Student: The target is a response regulator from Caulobacterales.

Its sequence is: MGWALGRHVLIIEDEALISIEIEALLSDQGFESFDWATSPRQALQCAKDHRPDLITADLRILDGTGLEAVDAILAEMADIPVVFVTANSDMLNGQSQFPVVTKPIMPAQLTAACQRVCQQAGV

The starting nanobody is: QVQLVESGGGLVQAGGSLRLSCAASGFTGRVALRGWYRQAPGKQRELVAAIYYNFFTNYADFVKGRFTISRGNAKNTVYLQMNSLSVEDTAVYYCATAEELPTLTLEFDYWGQGTQVTVSS

Predicted starting complex, target first:
Amino acid sequence: MGWALGRHVLIIEDEALISIEIEALLSDQGFESFDWATSPRQALQCAKDHRPDLITADLRILDGTGLEAVDAILAEMADIPVVFVTANSDMLNGQSQFPVVTKPIMPAQLTAACQRVCQQAGV
Amino acid sequence: QVQLVESGGGLVQAGGSLRLSCAASGFTGRVALRGWYRQAPGKQRELVAAIYYNFFTNYADFVKGRFTISRGNAKNTVYLQMNSLSVEDTAVYYCATAEELPTLTLEFDYWGQGTQVTVSS
Repeated sequence: MGWALGRHVLIIEDEALISIEIEALLSDQGFESFDWATSPRQALQCAKDHRPDLITADLRILDGTGLEAVDAILAEMADIPVVFVTANSDMLNGQSQFPVVTKPIMPAQLTAACQRVCQQAGV
Repeated sequence: QVQLVESGGGLVQAGGSLRLSCAASGFTGRVALRGWYRQAPGKQRELVAAIYYNFFTNYADFVKGRFTISRGNAKNTVYLQMNSLSVEDTAVYYCATAEELPTLTLEFDYWGQGTQVTVSS
């Protein structure tokens, strides 16, 4: 609960129902500020307007990928915790730098992944 | 124009190590996908390793933990660290890249000329 208090989240996801679900789950953890972005360009602009303390990102989104979005954001604003939330983890068959939560979202998995990356970043 | 230049190949004894480098230039957008392929004499070209930005890596089964793909910090460079080399790793190694991947597939647009790796017993 306290680890999330007063913190801003950028949700990079082009499906509105998934964004609502993520926001609801993270609101239950104490996050009180959210932006939604559906494309890499919008995600970068949101991050510039209000630096996130946590990013959740789908791999496939409108006009690009969440990977493109996160890469662009981290190039300008290093050291932001990231969790990927996606149905597509099977397609990569590899290792990930950040936690991956597969859809359908299990609340405990999302919460644990977000808590882990936020604590590792010293927040 | 896009140019990919491999280096770091050569002759090495079995059990040894090599580090391949690929310098890329001429891109106008972000490079999303970087990879290494190899082709031994009389064989088809095969994937060795691929990396999406810095976030996801993929390795062929024959790598068995011996090779590591990575991105350079300061330059548009990709590396392949090859350890525990065997004679079966003898091949021409090619660097490959792609700028735009609306689908998360291993489809490469640009290829280097290759660098020879020869492993002696």

Tutor: All the structures and binding effects here are computed estimates, which only experiments could confirm.

Student: The first step is L104V, in the binder's CDR3. What happens?

Tutor: The variant is predicted to bind more weakly. Leu104 rests against the target's Leu59, whereas the valine version has no reliable bound position. Valine is also hydrophobic but is one carbon shorter, so it may lack the reach. Leucine stays.

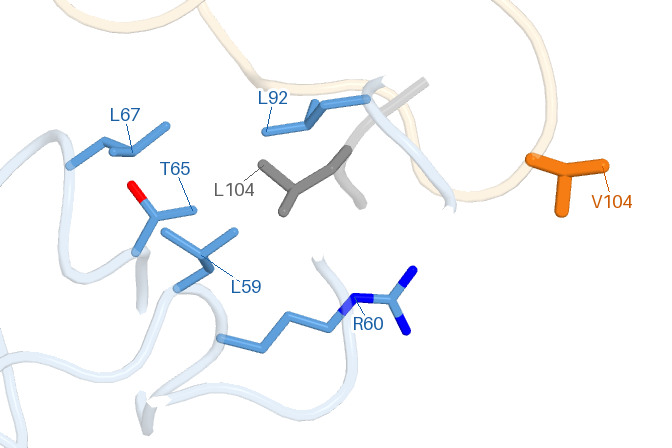
L104V overlaid on the starting pose near target Leu59 and Arg60, with the old side chain gray, the new one orange and target residues blue. Here and below, any dashes link polar atoms that lie close in one sampled model; the text follows the consensus of the predictions, so the two can differ.

Student: What about F56M, in CDR2?

Tutor: The modelled interface deteriorates sharply. Phe56 nestles among the target's Leu59, Leu67, Phe84, Leu92, Ser96 and Val100, a largely hydrophobic pocket. With methionine, no convincing complex forms, perhaps because a flexible chain fills that space less well than a flat, rigid ring.

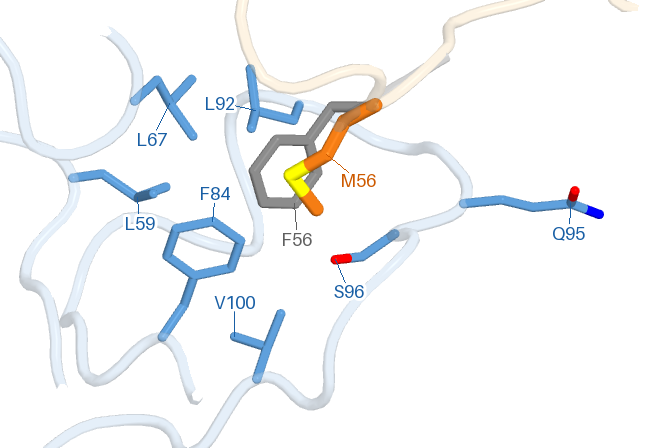
F56M overlaid on the starting pose, with target Leu67, Phe84 and Leu92.

Student: And F56Y, at the same position?

Tutor: That is predicted to bind far worse, and its placement is uncertain. Tyrosine keeps the ring but adds a hydroxyl, which could be crowded or left without a hydrogen-bond partner among the target's nonpolar side chains.

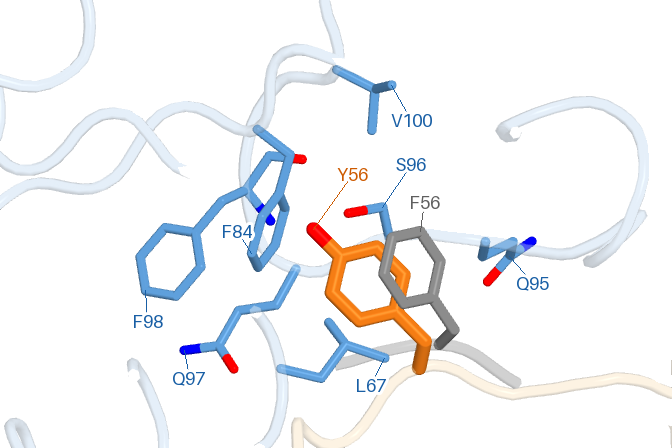
F56Y overlaid on the starting pose, with target Phe84, Phe98 and Val100.

Student: How does F56Q fare?

Tutor: The predicted effect is strongly negative. No dependable arrangement replaces the ring's packing against target Leu67, Phe84 and Leu92. Glutamine's amide would have to shed water to enter this pocket, probably for little return.

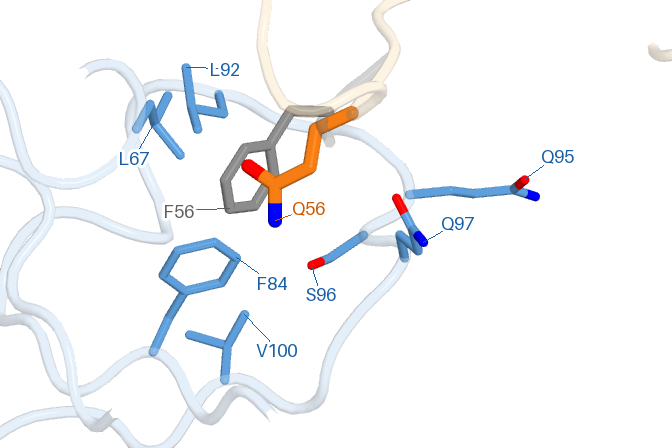
F56Q overlaid on the starting pose, with target Leu67, Phe84 and Ser96.

Student: Elsewhere in CDR2, what does Y52T do?

Tutor: It is predicted to bind much more weakly. Tyr52 lies against the target's Leu67 and Leu92, and the threonine variant cannot be placed with confidence. A small side chain with a hydroxyl close to the backbone may be too polar a neighbour for those leucines.

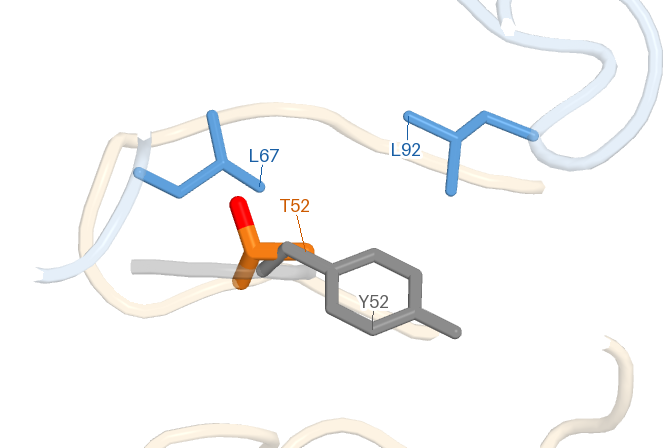
Y52T overlaid on the starting pose, with target Leu67 and Leu92.

Student: What comes of T57N, also in CDR2?

Tutor: Predicted binding is essentially unchanged. Thr57 and Asn57 each form a backbone hydrogen bond to the backbone of target Gln95. That bond involves no side-chain atoms, which likely explains the tolerance. The working design keeps threonine.

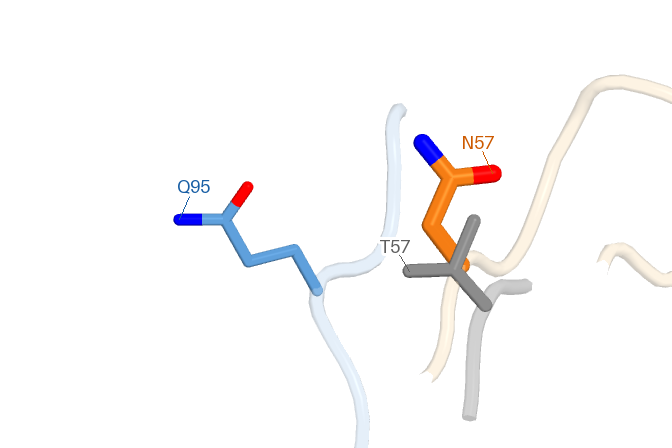
T57N beside target Gln95.

Student: Back at binder position 56, how about F56T?

Tutor: The modelled interface deteriorates badly, leaving no clear binding mode. Threonine is short and partly polar, so it presumably cannot span the pocket from target Leu67 to Phe84 and Val100 as phenylalanine does.

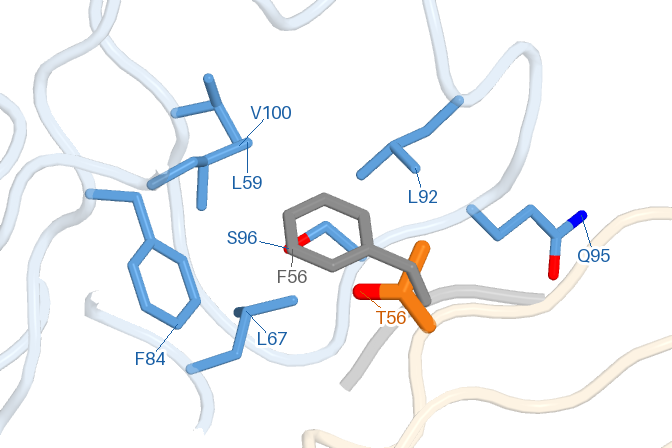
F56T overlaid on the starting pose, with target Leu67, Phe84 and Val100.

Student: And the neighbouring CDR2 substitution, F55Y?

Tutor: This one is predicted to bind worse. Phe55 contacts the target's Leu67, Val70, Asp71, Leu74, Phe84 and Phe98, and makes a main-chain hydrogen bond with Gln97. With tyrosine the complex becomes uncertain, suggesting that this mostly greasy patch accommodates a hydroxyl poorly.

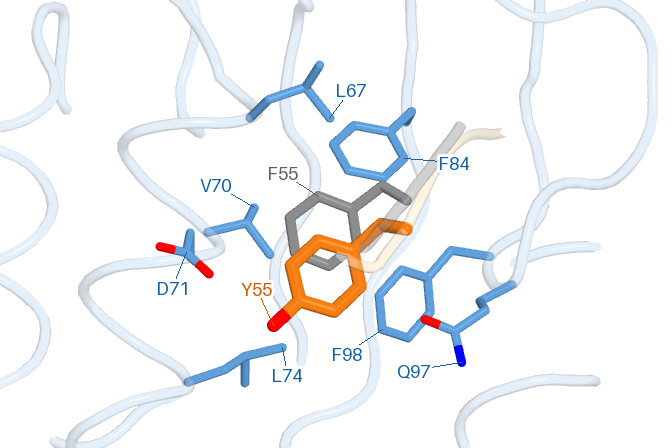
F55Y among target Val70, Leu74, Phe84 and Phe98.

Student: What does F55N give?

Tutor: A large negative effect on predicted binding. The variant has no trustworthy fit on the target. Asparagine is small and polar, and probably cannot replace the ring's hydrophobic contact with target Leu67, Val70 and Phe98.

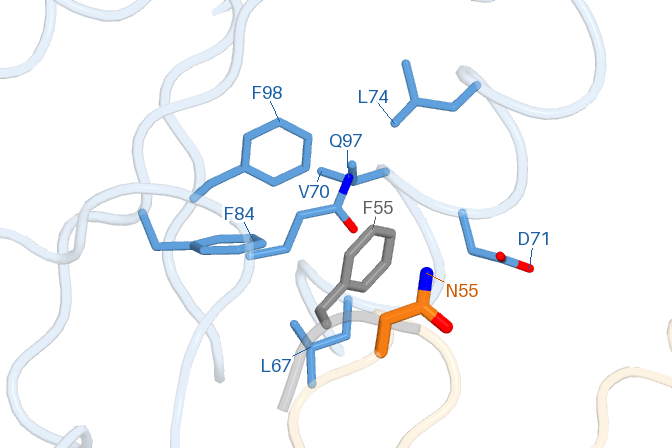
F55N overlaid on the starting pose, with target Leu67, Val70 and Phe98.

Student: The next step is T103D, in CDR3. How does it compare?

Tutor: It is predicted to bind more tightly, and becomes the working design. Thr103 has no consistent contact with the target, and Asp103 only grazes its Met91. The substitution adds a negative charge to the loop, but so faint a contact does not explain the gain.

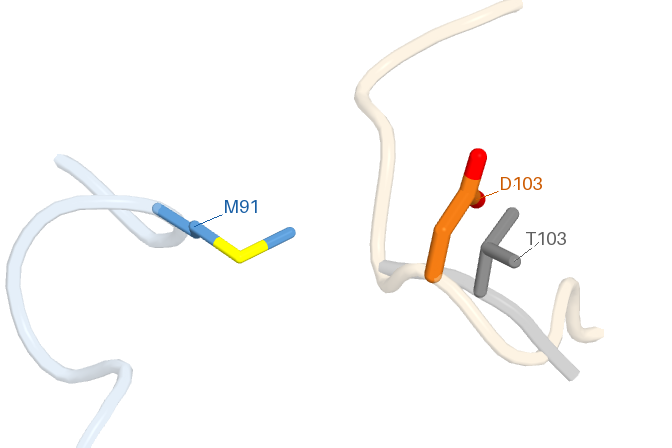
T103D beside target Met91.

Student: With that in place, what does Y53G do in CDR2?

Tutor: The variant is predicted to bind far more weakly. Tyr53 lies along a target helix, against Leu67, Glu68 and Asp71. Glycine removes that broad side chain and may loosen the loop too, either of which could explain why no well-defined complex emerges.

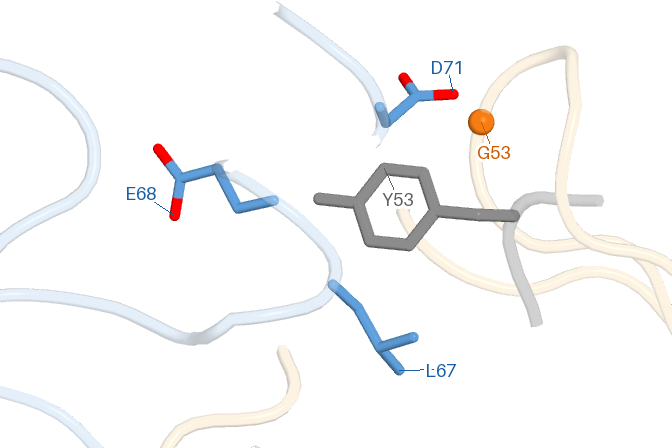
Y53G against target Leu67, Glu68 and Asp71.

Student: How about E100W, in CDR3?

Tutor: The modelled interface deteriorates greatly. Glu100 has no stable partner on the target, yet with tryptophan the binder's position becomes doubtful. Lost contacts cannot account for this. The bulky ring might disturb the shape of CDR3, or the missing charge might matter.

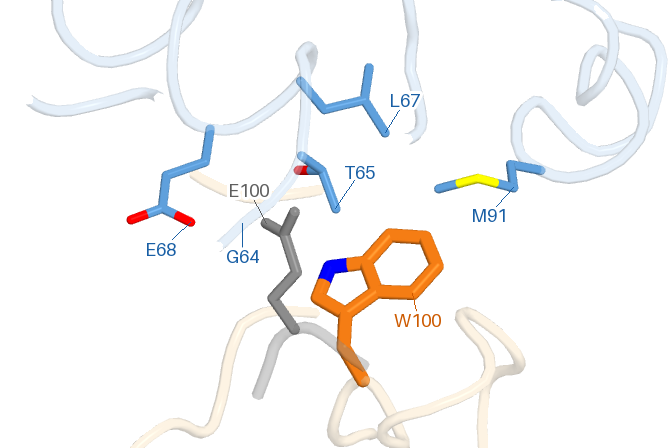
E100W near target Thr65, Leu67, Glu68 and Met91.

Student: Returning to CDR2, what is the result of Y53D?

Tutor: Predicted binding is much worse, with no credible bound arrangement. Aspartate gives up tyrosine's packing surface and would bring a negative charge close to the target's Glu68 and Asp71, which probably repel it.

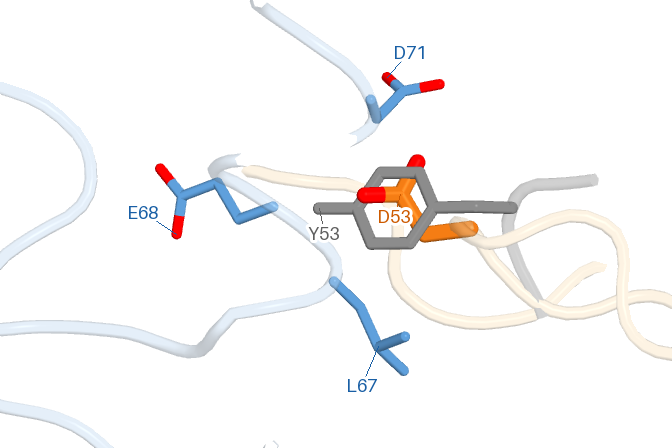
Y53D overlaid on the working design's pose, with target Leu67, Glu68 and Asp71.

Student: And F56D?

Tutor: Its predicted effect is severely negative. In the working design, Phe56 sits against target Leu67, Phe84, Leu92, Ser96 and Val100, while the aspartate variant finds no reliable fit. Burying a charge there is likely costly, on top of losing the ring.

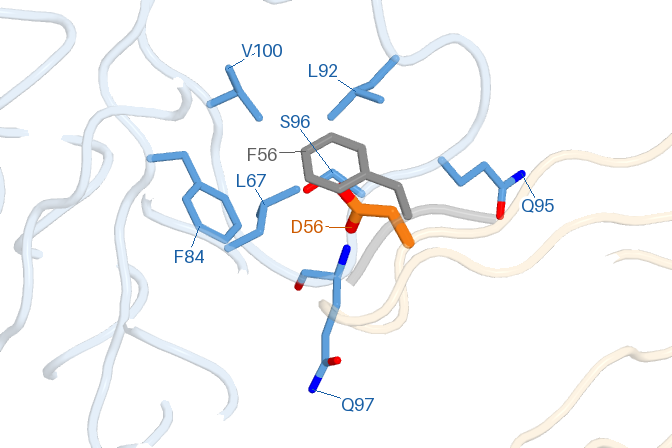
F56D overlaid on the working design's pose, with target Leu67, Phe84 and Leu92.

Student: What happens with F55L?

Tutor: The modelled interface improves, so Leu55 joins Asp103 in the working design. Leucine keeps the contacts with target Leu67, Val70, Asp71 and Phe98, along with the backbone bond to Gln97. It no longer reaches Leu74 or Phe84, and a salt bridge from the binder's framework Arg71 to target Asp71 drops out. The contacts alone therefore do not explain the gain. Possibly a smaller side chain that is still wholly nonpolar settles more comfortably here.

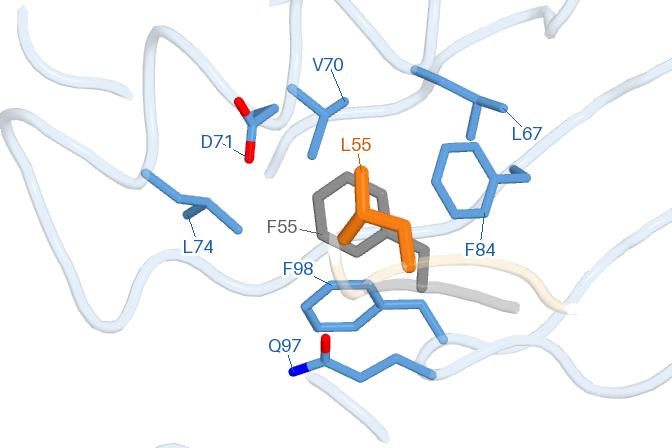
F55L among target Leu67, Val70, Asp71 and Phe98.

Student: How does Y52V do on that background?

Tutor: It is predicted to bind better, and is carried forward too. Where Tyr52 presses on target Leu67 and Leu92, Val52 only brushes them. Elsewhere, binder Asn58 gains a hydrogen bond to the backbone of target Asn93, and binder Asp103 gains a salt bridge to target Arg60, although Phe56 loses touch with target Leu59 and Val100.

Removing bulk may let the binder shift into those new interactions. Valine resembles threonine with a methyl in place of the hydroxyl, so polarity could explain the contrast with Y52T, though the two substitutions are made in different backgrounds.

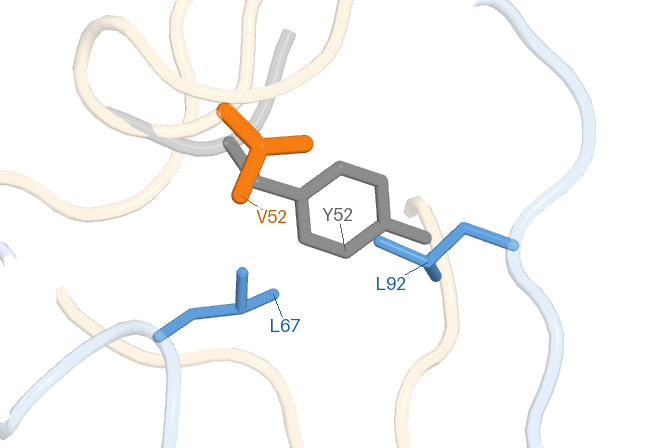
Y52V beside target Leu67 and Leu92.

Student: What about L55K, in CDR2?

Tutor: That variant is predicted to bind much more weakly. Leu55 tucks against target Leu67, Val70 and Phe98, whereas lysine leaves the complex poorly defined. Target Asp71 is nearby, but any attraction to it seems insufficient to pay for placing a charge on a hydrophobic patch. Leucine stays.

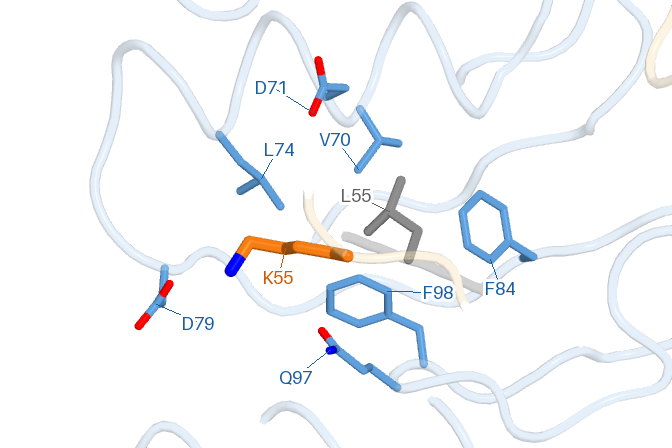
L55K among target Val70, Asp71, Leu74 and Phe98.

Student: And P102G, in CDR3?

Tutor: The predicted effect is about neutral. Neither proline nor glycine makes lasting contact with the target, which may be why the exchange matters little. Binder Leu104 loses its contact with target Thr65 at no evident cost. The working design retains proline.

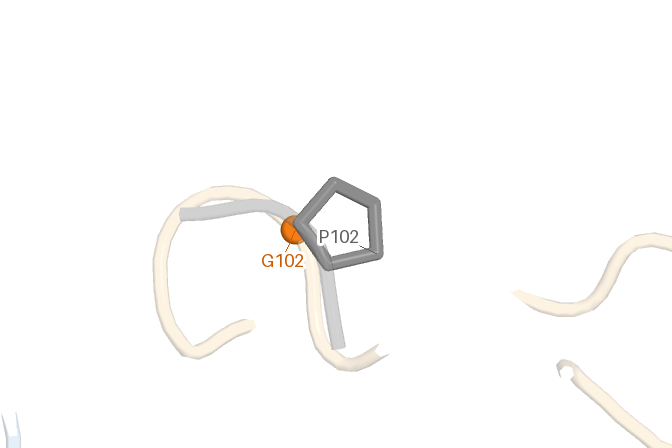
P102G, with no target residue close enough to be drawn.

Student: Which design comes out best overall?

Tutor: The one carrying T103D, F55L and Y52V. It is predicted to bind far better than the start, though confidence in its modelled interface is only moderate.

Its sequence is: QVQLVESGGGLVQAGGSLRLSCAASGFTGRVALRGWYRQAPGKQRELVAAIVYNLFTNYADFVKGRFTISRGNAKNTVYLQMNSLSVEDTAVYYCATAEELPDLTLEFDYWGQGTQVTVSS

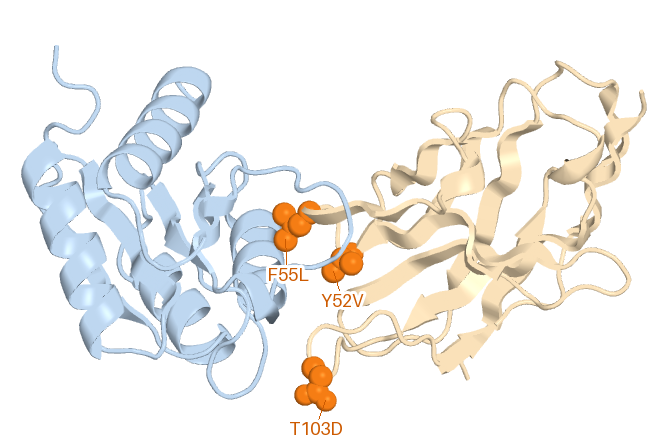
The whole final complex, with the target pale blue, the binder pale orange and the side chains changed by Y52V, F55L and T103D as orange spheres.

Student: So what does this target want from a binder?

Tutor: The predictions favour a hydrophobic CDR2 core around target Leu67. At binder position 56 they prefer phenylalanine, facing target Phe84 and Leu92, over every replacement tried. Position 55 needs a nonpolar side chain against target Val70 and Phe98, with leucine ahead of phenylalanine. Tyr53 covers the target helix, while small, nonpolar valine does best at position 52.

Polar contacts surround this core. The backbones of binder residues 55 and 57 pair with target Gln97 and Gln95, and binder Asn58 bonds to the backbone of target Asn93. In the final model, binder Arg30 and Arg71 both form salt bridges with target Asp71. From CDR3, Asp103 pairs with target Arg60, and Leu104, preferred over valine, lies against target Leu59, Arg60, Thr65 and Asp90.

In the binder, the predictions argue against polar or charged groups at 55 and 56, glycine or aspartate at 53, threonine at 52 and tryptophan at 100.